# Antibody Fv design against a Planctomycetota Ig-like domain

The target is a bacterial Ig-like domain-containing protein from Planctomycetota, possibly a single domain of it: MEFPNLLDPVDDLPPATVITHVQNLGEGKVLVRGSTCDGGTVRKVLVNGQQALALTDNFAQWQVTLTGVPTGTLKLTAHAEDAAGNVEKRPHTLTVPVRR

The starting binder is an antibody Fv: VH: DVQLQESGPSLVKPSQTLSLTCSVTGDVKKVYQLSWIRKFPGNRLEYMGYVDLDDRTFYNPSLKSRISITRDTSKNQYYLDLNSVTTEDTATYYCANELLEYWGQGTLVTVSA VL: DIVLTQSPATLSVTPGNSVSLSCRASQSIDKMLHWYQQKSHESPRLLIKFASTLESGIPSRFSGSGSGTDFTLSINSVETEDFGMYFCQQSLKLPLTFGGGTKLEIK

Computed backbone of the complex, before any changes:
């Protein structure tokens, strides 16, 4: 398990995003929640290419509902982009089972 | 598939608490967050807040802590309480799922002396 | 809060003609904009999600476009069943917000 490096708090570092909650809602829907840390303004968070809703300011907490998810193994990849143009280069990735 | 239905009194007096119930039937697992939305006379829509299955809540700051959203898992029912109502709270109240895909039919609540 | 401004407030159209409805956001919301139709005595009906994705079961004469702050809902060859209110809604951040609506009426 790794945490983002916070040794330099200025906004020349990319944001750091982690997935904190995954819930199978059935019918091909999967709810994903997470957190983002950035020294600057976060513009968006993407999970498997789908944009998330900010639950709190600056995407500190966010969620997204993925649709059309087949049964089997789902690889989730989350990353953020900030307003300075920094894109997270090592997105948080995890693999979860999706059952019927 | 999934059905949402609002219920409660249609008339509430000023200063009282407005209390509504949203009943979820059918494929109830399609509702992870239950949101409340209201529509004022004149067609203005306002998102009021939600409660989810982990009892996390969000309340629109515009409601100044007058709002409480709760649920009863055993009954698949969700509740809206809005305290200290005024005539400005007259609206049609809707419940909806987290993506606002499935809506109840709405219930008109009039606040009048 | 993110303010959504819809125009025009009322749009009169003869069935068979095409129309466009506008929604403008007070800040960039990328493509996090959704469109709803509400007919008299009905609940809102989701038409378009994420600016341009047609919801299942919605006729193909409806389409959406835009990104950032300016969004358009288009209806090709309006039918009599299309009149009613149309609302845009943003999902970039809480609280979710709606536009003031456009009333589409038959001329």
């Amino acid at each position: 398990m790794e945490f983002p490096n916070l040794l330099d708090p200025v906004d020349d570092l990319p944001p750091a995003t982690v997935i904190t909650h995954v819930q199978n809602l059935g019918e091909g829907k999967v709810l994903v929640r997470g957190s983002t840390c950035d020294g600057g303004t976060v513009r968006k968070v993407l999970v498997n290419g789908q944009q998330a809703l900010a639950l709190t300011d600056n995407f500190a907490q966010w969620q997204v509902t993925l649709t059309g998810v087949p049964t089997g193994t789902l690889k989730l990849t989350a990353h953020a982009e900030d307003a300075a143009g920094n894109v997270e280069k090592r997105p948080h990735t995890l693999t979860v089972p999706v059952r019927r | 598939d999934v059905q949402l239905q609002e219920s409660g009194p249609s008339l509430v007096k000023p200063s009282q608490t407005l209390s509504l119930t949203c009943s979820v039937t059918g494929d109830v697992k399609k509702v992870y967050q239950l949101s409340w939305i209201r529509k004022f006379p004149g067609n203005r829509l306002e998102y009021m807040g939600y409660v989810d299955l982990d009892d996390r809540t969000f309340y629109n700051p515009s409601l100044k802590s007058r709002i409480s959203i709760t649920r009863d898992t055993s009954k698949n029912q969700y509740y809206l309480d809005l305290n200290s109502v005024t005539t400005e709270d007259t609206a049609t109240y809707y419940c909806a799922n987290e993506l606002l895909e499935y809506w109840g039919q709405g219930t008109l609540v009039t606040v009048s002396a | 809060d993110i303010v959504l401004t819809q125009s025009p407030a009322t749009l009169s159209v003869t069935p068979g003609n095409s129309v466009s409805l506008s929604c403008r956001a007070s800040q960039s919301i990328d493509k996090m904009l959704h469109w709803y139709q509400q007919k008299s005595h009905e609940s809102p009906r989701l038409l378009i999600k994420f600016a341009s994705t047609l919801e299942s079961g919605i006729p193909s004469r409806f389409s959406g476009s835009g990104s950032g702050t300016d969004f358009t809902l288009s209806i090709n060859s309006v039918e009599t069943e299309d009149f009613g209110m149309y609302f845009c809604q943003q999902s970039l951040k809480l609280p979710l917000t709606f536009g003031g609506g456009t009333k589409l009426e038959i001329k």

The site is built largely on strands of the target. VH faces target Gln23, Leu25, Leu31, Gln63 and Thr65, along with the charged Glu27, Lys29 and Arg33. VL lies along the target loop from Gln50 to Leu55, where its CDR3 hydrogen-bonds to the backbone of Ala54.

All complexes here are predicted structures, and every effect on binding is calculated from them, not measured. Numbering is sequential along each chain and follows no antibody scheme. Each round is built on and compared with the reference, the best design up to that point.

## 1. VH Asp52 and VL Leu92

Glutamate goes in place of VH Asp52, which forms a salt bridge with target Arg33, and isoleucine in place of VL Leu92, whose backbone hydrogen-bonds to target Ala54.

The calculation strongly disfavors the pair, and the starting design remains the reference. No reliable complex is predicted. Both substitutions look conservative, but a longer acid could misalign the salt bridge, and branching next to the backbone could disturb the hydrogen bond.

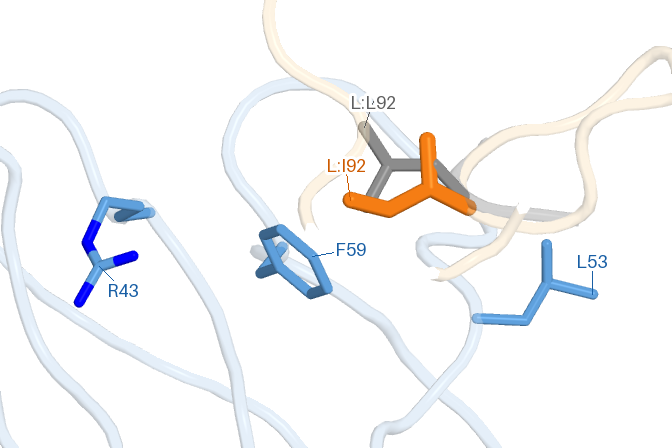
Isoleucine in place of VL Leu92 near target Arg43, Leu53 and Phe59, with the old side chain gray, the new one orange and target residues blue. Throughout, dashed lines are the polar contacts of just the one model drawn; the text follows the consensus of the predictions, so the two can differ.

## 2. VH Lys29 and VL Ser91

This round puts arginine in place of VH Lys29 and alanine in place of VL Ser91. The old residues only graze target Leu25 and Leu53, respectively.

The modelled interaction gets stronger, and both substitutions enter the reference. VH Arg29 lies against target Leu25 and hydrogen-bonds to the backbone of target Arg100, while VH Tyr32 gains contact with target His21. VL Ala91 stays marginal. Arginine's reach and hydrogen-bonding head offer a plausible explanation, though it is not tested alone.

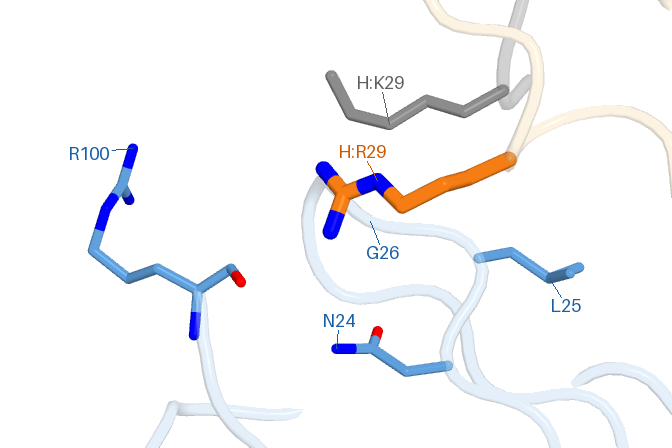
Arginine in place of VH Lys29, with target Asn24, Leu25, Gly26 and Arg100.

## 3. VH Tyr50 and VH Glu101

Glutamine in place of VH Tyr50 changes a hydrogen-bond partner of target Arg33. Tryptophan in place of VH Glu101 changes the salt-bridge partner of target Lys29.

The modelled interaction becomes much weaker, so the reference stands. Neither new residue holds a steady contact, and VH Lys30 loses its salt bridge to target Glu27. Some packing appears elsewhere, but it probably cannot replace the lost polar pairings.

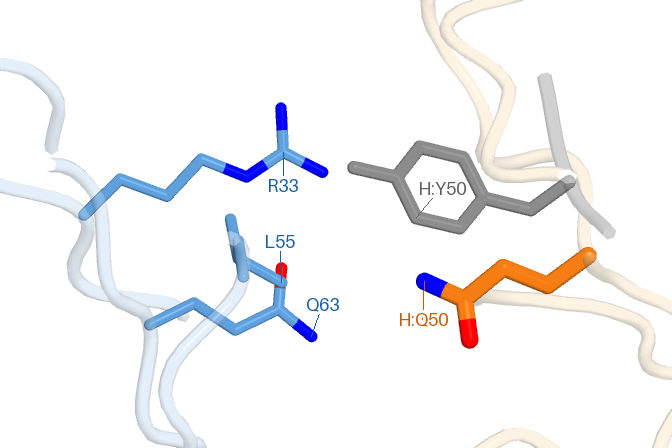
Glutamine in place of VH Tyr50, with target Arg33, Leu55 and Gln63.

## 4. VH Asp52 and VL Phe50

Here arginine stands in place of VH Asp52, the acid paired with target Arg33, and methionine in place of VL Phe50, which brushes target Gln50.

This variant is heavily disfavored and is dropped. The prediction finds no dependable binding arrangement. Turning a salt bridge into a meeting of positive charges is a likely cause, although the methionine may contribute.

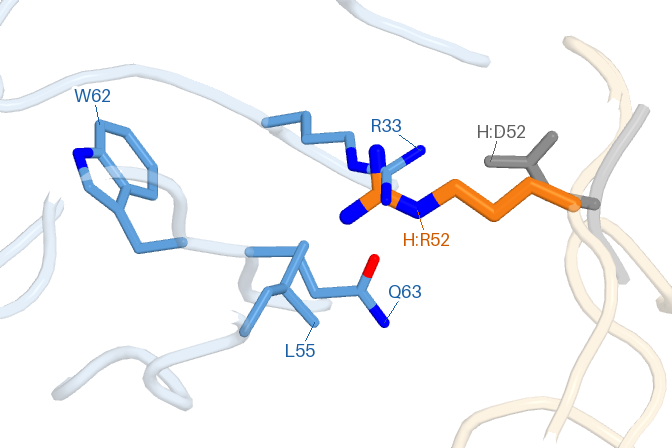
Arginine in place of VH Asp52, overlaid on the earlier design's pose, with target Arg33, Leu55, Trp62 and Gln63.

## 5. VH Arg56 and VL Phe50

Lysine goes in place of VH Arg56, a positive charge close to target Arg33. Methionine again goes in place of VL Phe50, at the edge of target Gln50.

The calculation disfavors the result by a wide margin, leaving the reference unchanged. VH Lys56 keeps the like-charge pairing, and VL Met50 skims target Gln51. Packing of VH Lys30 on target Glu27 and of VH Tyr32 on target His21 disappears. These modest shifts do not explain so large a drop.

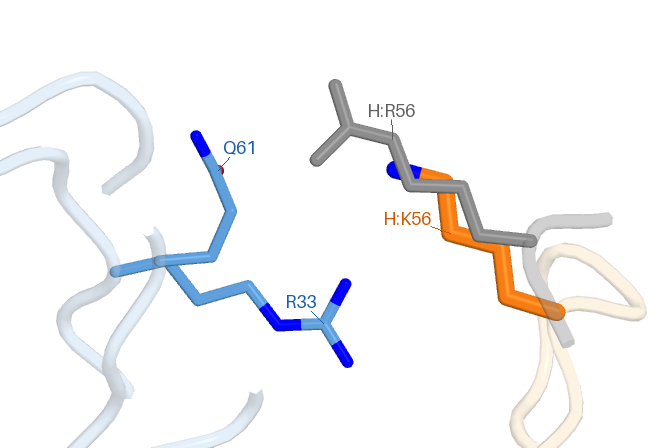
Lysine in place of VH Arg56, with target Arg33 and Gln61.

## 6. VH Leu53 and VH Glu98

The substitutions are tryptophan in place of VH Leu53, which has no lasting target contact, and leucine in place of VH Glu98, which rests on target Leu31.

The calculation favors this design, and it becomes the reference. VH Trp53 spreads over target His21, Leu31 and Arg33, while VH Leu98 lightly meets target Gln63. VH Tyr32 trades packing on target His21 and Leu31 for hydrogen bonds to His21 and Gln23 and packing on Leu25. The broad indole probably covers surface that leucine cannot reach, and taking an acid away from a hydrophobic neighbor may also help.

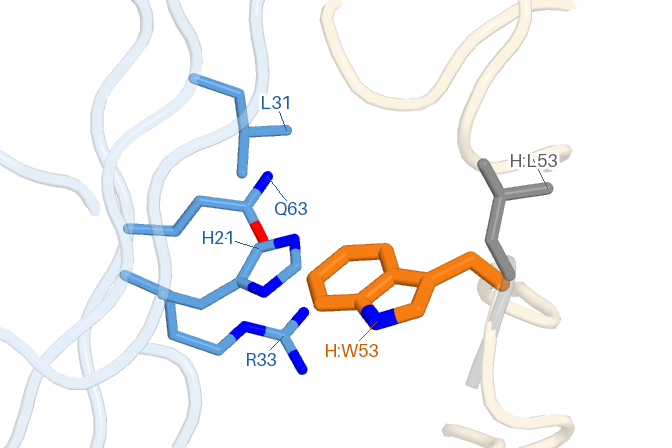
Tryptophan in place of VH Leu53, with target His21, Leu31, Arg33 and Gln63.

## 7. VH Arg29 and VL Met32

Glutamine is tried in place of VH Arg29, which lies on target Leu25, along with leucine in place of VL Met32, which lies on target Gln51 and Ala52.

The modelled interaction weakens, and neither is kept. VH Gln29 makes no steady contact, and VL Leu32 retains only target Gln51. Both new side chains are shorter, so lost reach may be the common problem.

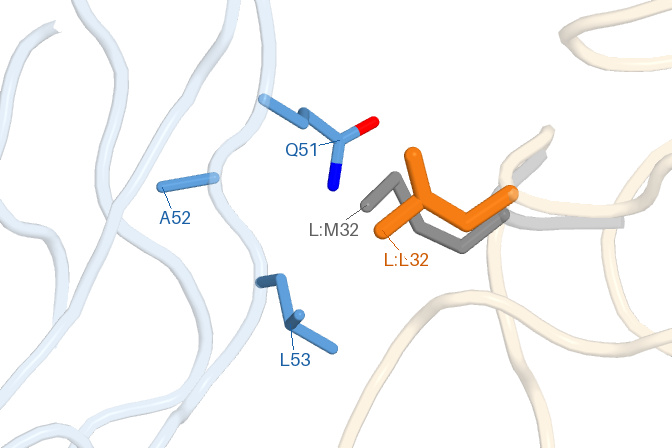
Leucine in place of VL Met32, with target Gln51, Ala52 and Leu53.

## 8. VH Arg29 and VL Leu94

Methionine in place of VH Arg29 alters the contact with target Leu25. It comes with phenylalanine in place of VL Leu94, which packs against target Leu55 and shares a backbone hydrogen bond with target Ala54.

The pair is disfavored, and the reference holds. VL Phe94 keeps those contacts and adds target Leu53, and VL Lys93 settles against target Ala54. VH Met29, however, hardly reaches target Leu25. Losing the arginine may outweigh the extra packing, or the ring may fit less well than its contacts suggest.

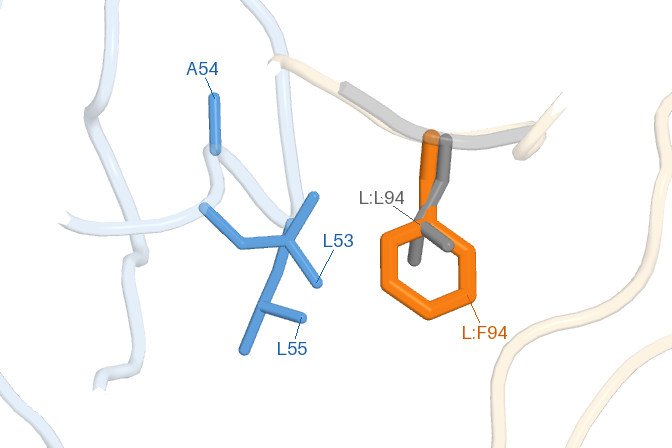
Phenylalanine in place of VL Leu94, with target Leu53, Ala54 and Leu55.

## 9. VH Trp53 and VL Leu92

This variant has arginine in place of VH Trp53, which covers target His21, Leu31 and Arg33, and phenylalanine in place of VL Leu92, backbone partner of target Ala54.

It is strongly disfavored by the calculation and is set aside. No trustworthy pose emerges. Arginine would bring positive charge next to target Arg33, and a bulky ring could displace the VL loop. Either might be responsible.

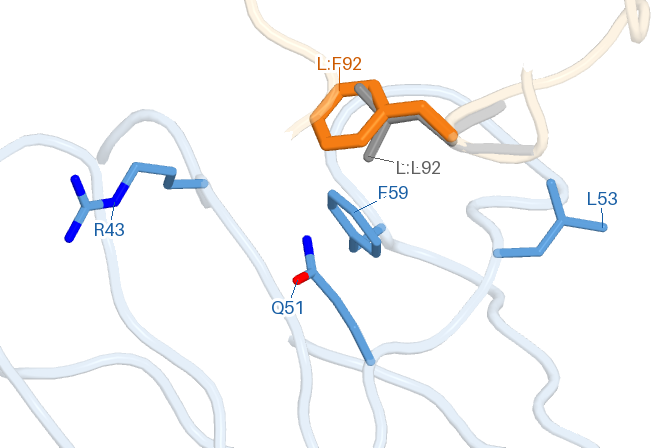
Phenylalanine in place of VL Leu92, overlaid on the earlier design's pose, with target Arg43, Gln51, Leu53 and Phe59.

## 10. VH Trp53 and VL Met32

Phenylalanine goes in place of VH Trp53, over target His21, Leu31 and Arg33. Glutamine goes in place of VL Met32, beside target Gln51 and Ala52.

The modelled interaction gets weaker, so the reference is retained. VH Phe53 reaches only target His21, and VL Gln32 only target Gln51. VH Asp54 gains a salt bridge to target Arg33, but VH Arg29 leaves target Leu25 and VH Tyr32 loses its bond to target Gln23. The smaller ring seems unable to span the patch.

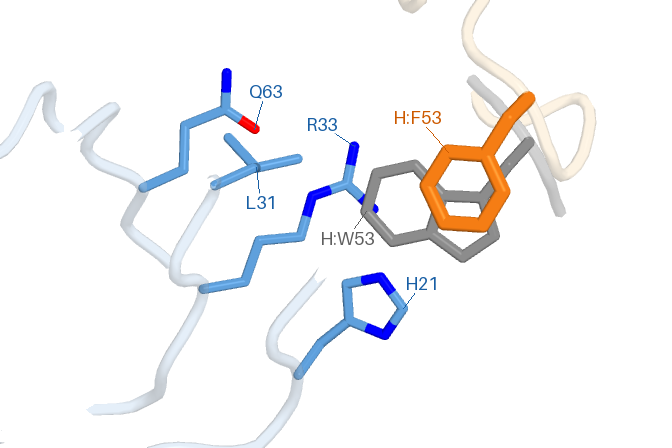
Phenylalanine in place of VH Trp53, with target His21, Leu31, Arg33 and Gln63.

## 11. VH Tyr32 and VH Gln33

Two neighbors change, with valine in place of VH Tyr32 and glutamate in place of VH Gln33. The tyrosine hydrogen-bonds to target His21 and Gln23 and packs on Gln23 and Leu25. The glutamine hydrogen-bonds to target Gln63.

The modelled interaction strengthens, and both are carried forward. VH Val32 keeps only target Leu25, but VH Glu33 preserves the bond to target Gln63 and adds a salt bridge to target Arg33. VH Leu98 also comes to rest on target Leu53. Glutamate plausibly suits this spot because it keeps glutamine's shape while supplying a complementary charge.

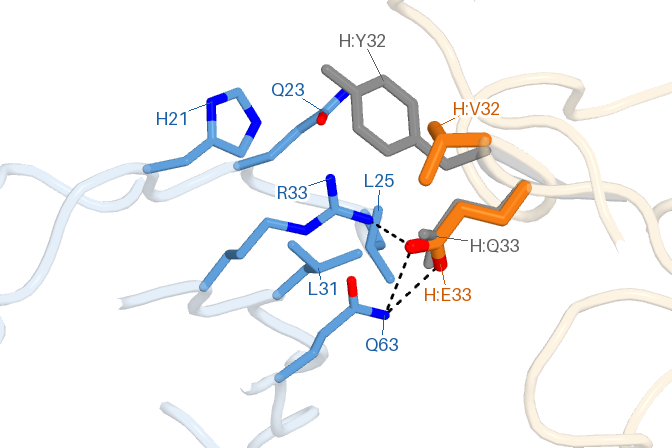
Valine in place of VH Tyr32 and glutamate in place of VH Gln33, with target His21, Gln23, Leu25, Leu31, Arg33 and Gln63.

## 12. VH Glu33 and VL Leu92

Leucine in place of VH Glu33 changes the residue linking target Arg33 and Gln63. Aspartate in place of VL Leu92 changes one whose backbone pairs with target Ala54.

The calculation strongly disfavors the combination, which is discarded. The complex can no longer be placed with confidence. Leucine cannot make glutamate's polar bonds, and aspartate may unsettle a position that seems to prefer leucine's shape.

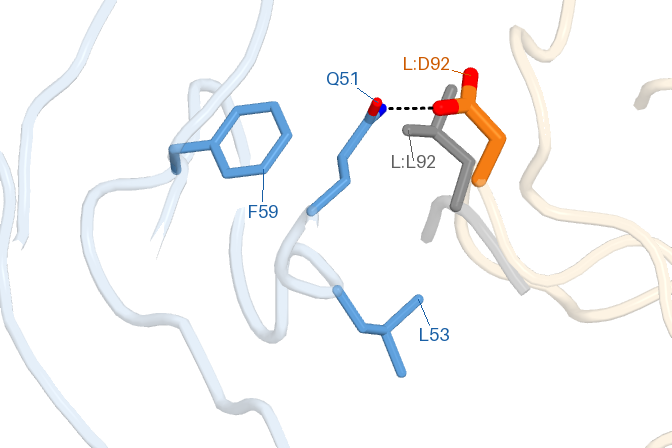
Aspartate in place of VL Leu92, with target Gln51, Leu53 and Phe59.

## 13. VH Glu33 and VL Lys49

Leucine again stands in place of VH Glu33, partner of target Arg33 and Gln63. This time it comes with glutamine in place of VL Lys49, a framework residue that grazes target Thr67.

The modelled interaction is weaker, and the reference stays. VH Leu33 only skims its former partners, VL Gln49 has no stable contact, and VH Tyr102 loses a hydrogen bond to target Lys29. VH Leu98 gains packing on target Gln63. The missing polar bonds probably account for the decline. Because a pose survives here, VL Asp92 likely adds to the damage in round 12.

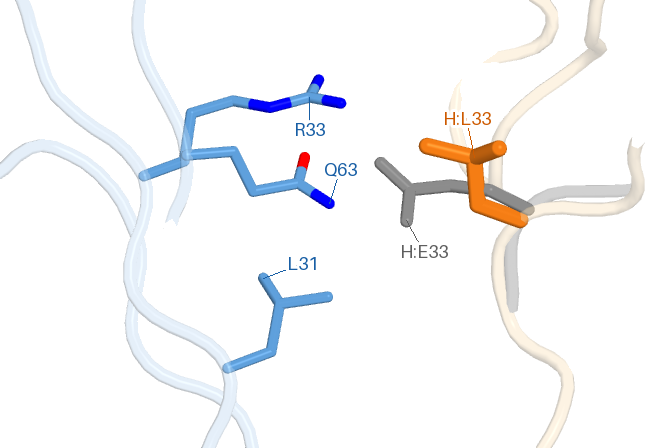
Leucine in place of VH Glu33, with target Leu31, Arg33 and Gln63.

## 14. VH Tyr102 and VL Leu94

The round tests tryptophan in place of VH Tyr102, which hydrogen-bonds to target Lys29, and lysine in place of VL Leu94, which meets target Ala54 and Leu55.

The variant is sharply disfavored and goes no further. The calculation yields no convincing complex. Tryptophan lacks tyrosine's hydroxyl, and lysine would put a charge against a hydrophobic stretch, so both are plausible causes.

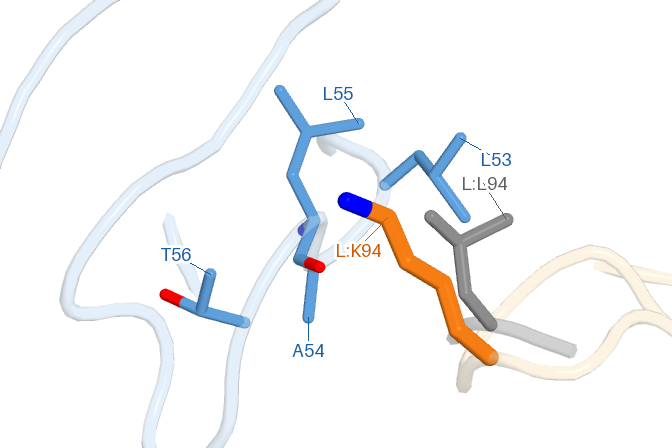
Lysine in place of VL Leu94, overlaid on the earlier design's pose, with target Leu53, Ala54, Leu55 and Thr56.

## 15. VH Arg29 and VL Leu94

Glycine goes in place of VH Arg29, which touches target Leu25 and the backbone of target Arg100. Phenylalanine goes in place of VL Leu94, next to target Ala54 and Leu55.

The calculation disfavors this pair, and the reference is unchanged. VH Gly29 has only a faint contact with target Leu25. VL Phe94 packs on target Leu53 and Leu55 but loses the backbone bond to Ala54, and VH Leu98 leaves target Leu53. As in round 8, the cost of removing arginine cannot be separated from that of adding the ring.

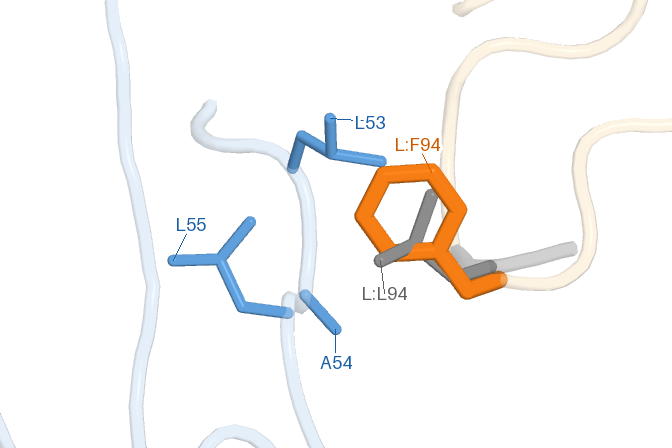
Phenylalanine in place of VL Leu94, with target Leu53, Ala54 and Leu55.

## 16. VH Glu33 and VL Leu96

Valine is put in place of VH Glu33, which bonds to target Arg33 and Gln63, and phenylalanine in place of VL Leu96, which brushes target Leu53.

The modelled interaction gets far weaker, and both are dropped. No reliable pose is found. Valine offers neither charge nor side-chain hydrogen bonds, and the larger VL residue may add crowding.

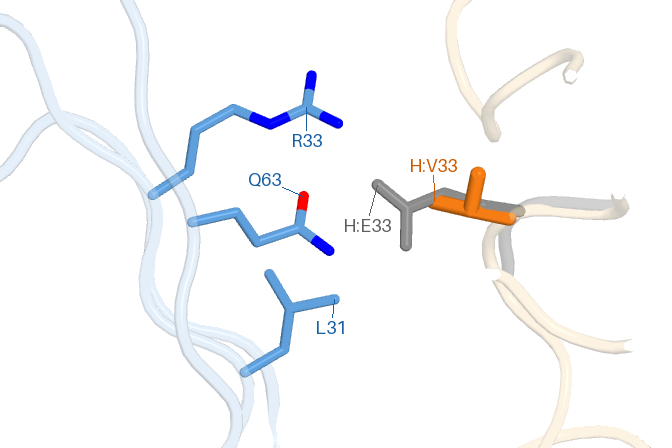
Valine in place of VH Glu33, overlaid on the earlier design's pose, with target Leu31, Arg33 and Gln63.

## 17. VH Val32 and VL Lys93

Tyrosine returns in place of VH Val32, which rests on target Leu25. Arginine goes in place of VL Lys93, which grazes target Leu53 and Ala54.

The modelled interaction is essentially unchanged, so the reference is kept. VH Tyr32 hydrogen-bonds to target His21 and Gln23 and packs on Gln23, Leu25 and Leu31, while VH Leu98 loses target Leu53. VL Arg93 remains peripheral. More contacts thus bring no net predicted benefit, which suggests that the gain in round 11 comes mainly from VH Glu33.

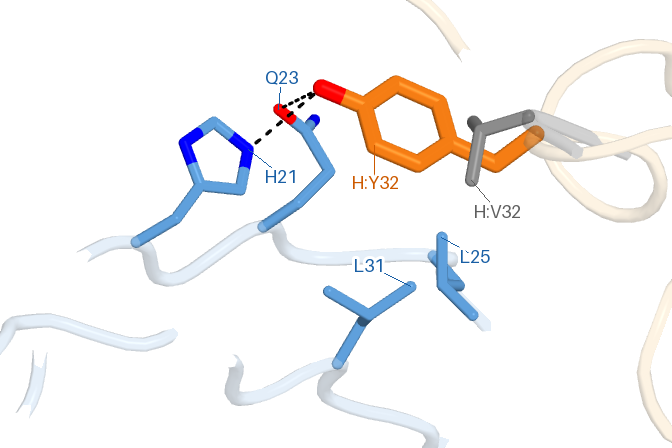
Tyrosine in place of VH Val32, with target His21, Gln23, Leu25 and Leu31.

## 18. VH Arg56 and VL Asp30

Glutamate goes in place of VH Arg56, near the like charge of target Arg33, and also in place of VL Asp30, which packs on and hydrogen-bonds to target Gln51.

The pair is disfavored by the calculation and is not adopted. VH Glu56 makes no steady contact, so the charge reversal yields no salt bridge. VL Glu30 leaves target Gln51 to pack on target Arg43 and pair with target Lys44. That exchange may be a poor one, or VH Arg56 may have a role that its contacts do not reveal.

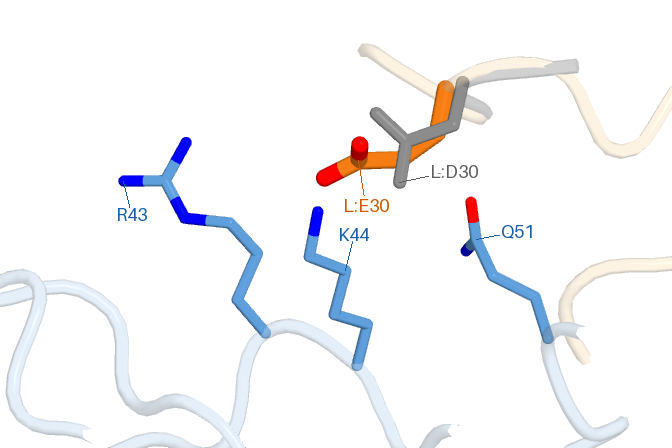
Glutamate in place of VL Asp30, with target Arg43, Lys44 and Gln51.

## The resulting design

The best design overall is the reference from round 11: VH: DVQLQESGPSLVKPSQTLSLTCSVTGDVRKVVELSWIRKFPGNRLEYMGYVDWDDRTFYNPSLKSRISITRDTSKNQYYLDLNSVTTEDTATYYCANLLLEYWGQGTLVTVSA VL: DIVLTQSPATLSVTPGNSVSLSCRASQSIDKMLHWYQQKSHESPRLLIKFASTLESGIPSRFSGSGSGTDFTLSINSVETEDFGMYFCQQALKLPLTFGGGTKLEIK

It carries VH Arg29, Val32, Glu33, Trp53 and Leu98, together with VL Ala91. The calculation favors it strongly over the start and predicts its interface with confidence.

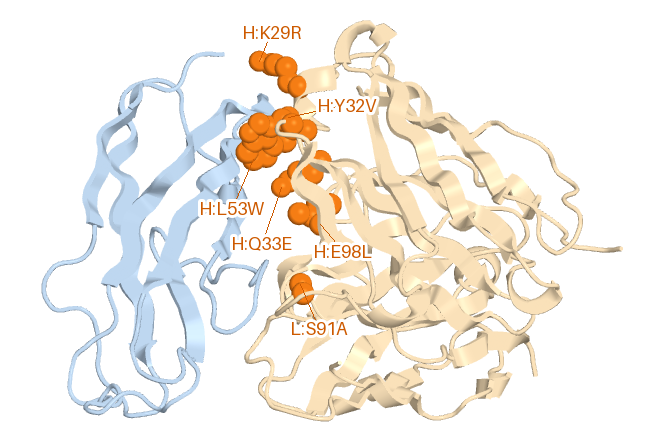
The whole final complex, with the target pale blue, the binder pale orange and side chains that differ from the start as orange spheres.

## What the target wants from a binder

Since substitutions come in pairs, preferences at single positions are inferences. The predictions favor acids around target Arg33, with glutamate at VH 33, also bonding to target Gln63, and aspartate at VH 52. Beside them they favor a broad aromatic, VH Trp53, across target His21, Leu31 and Arg33. VH Arg29 supplies the length to reach target Leu25 and the Arg100 backbone, whereas VH 32 accepts valine or tyrosine.

The favored design also pairs VH Lys30 with target Glu27, and VH Glu101 and Tyr102 with target Lys29, while VH Leu98 and Leu99 cover target Leu53 and Thr65. Along the target loop, the predictions favor keeping VL Leu92 and Leu94, whose backbones bond to target Ala54, and VL Asp30 and Met32 against target Gln51.

They argue against hydrophobic residues at VH 33, positive charge at VH 52 or 53, shorter side chains at VH 29, and charge at VL 92 or 94. Even mild-looking changes at VH 52, VH 56, VL 50 and VL 92 appear only in disfavored designs, and an added contact does not by itself mean stronger predicted binding.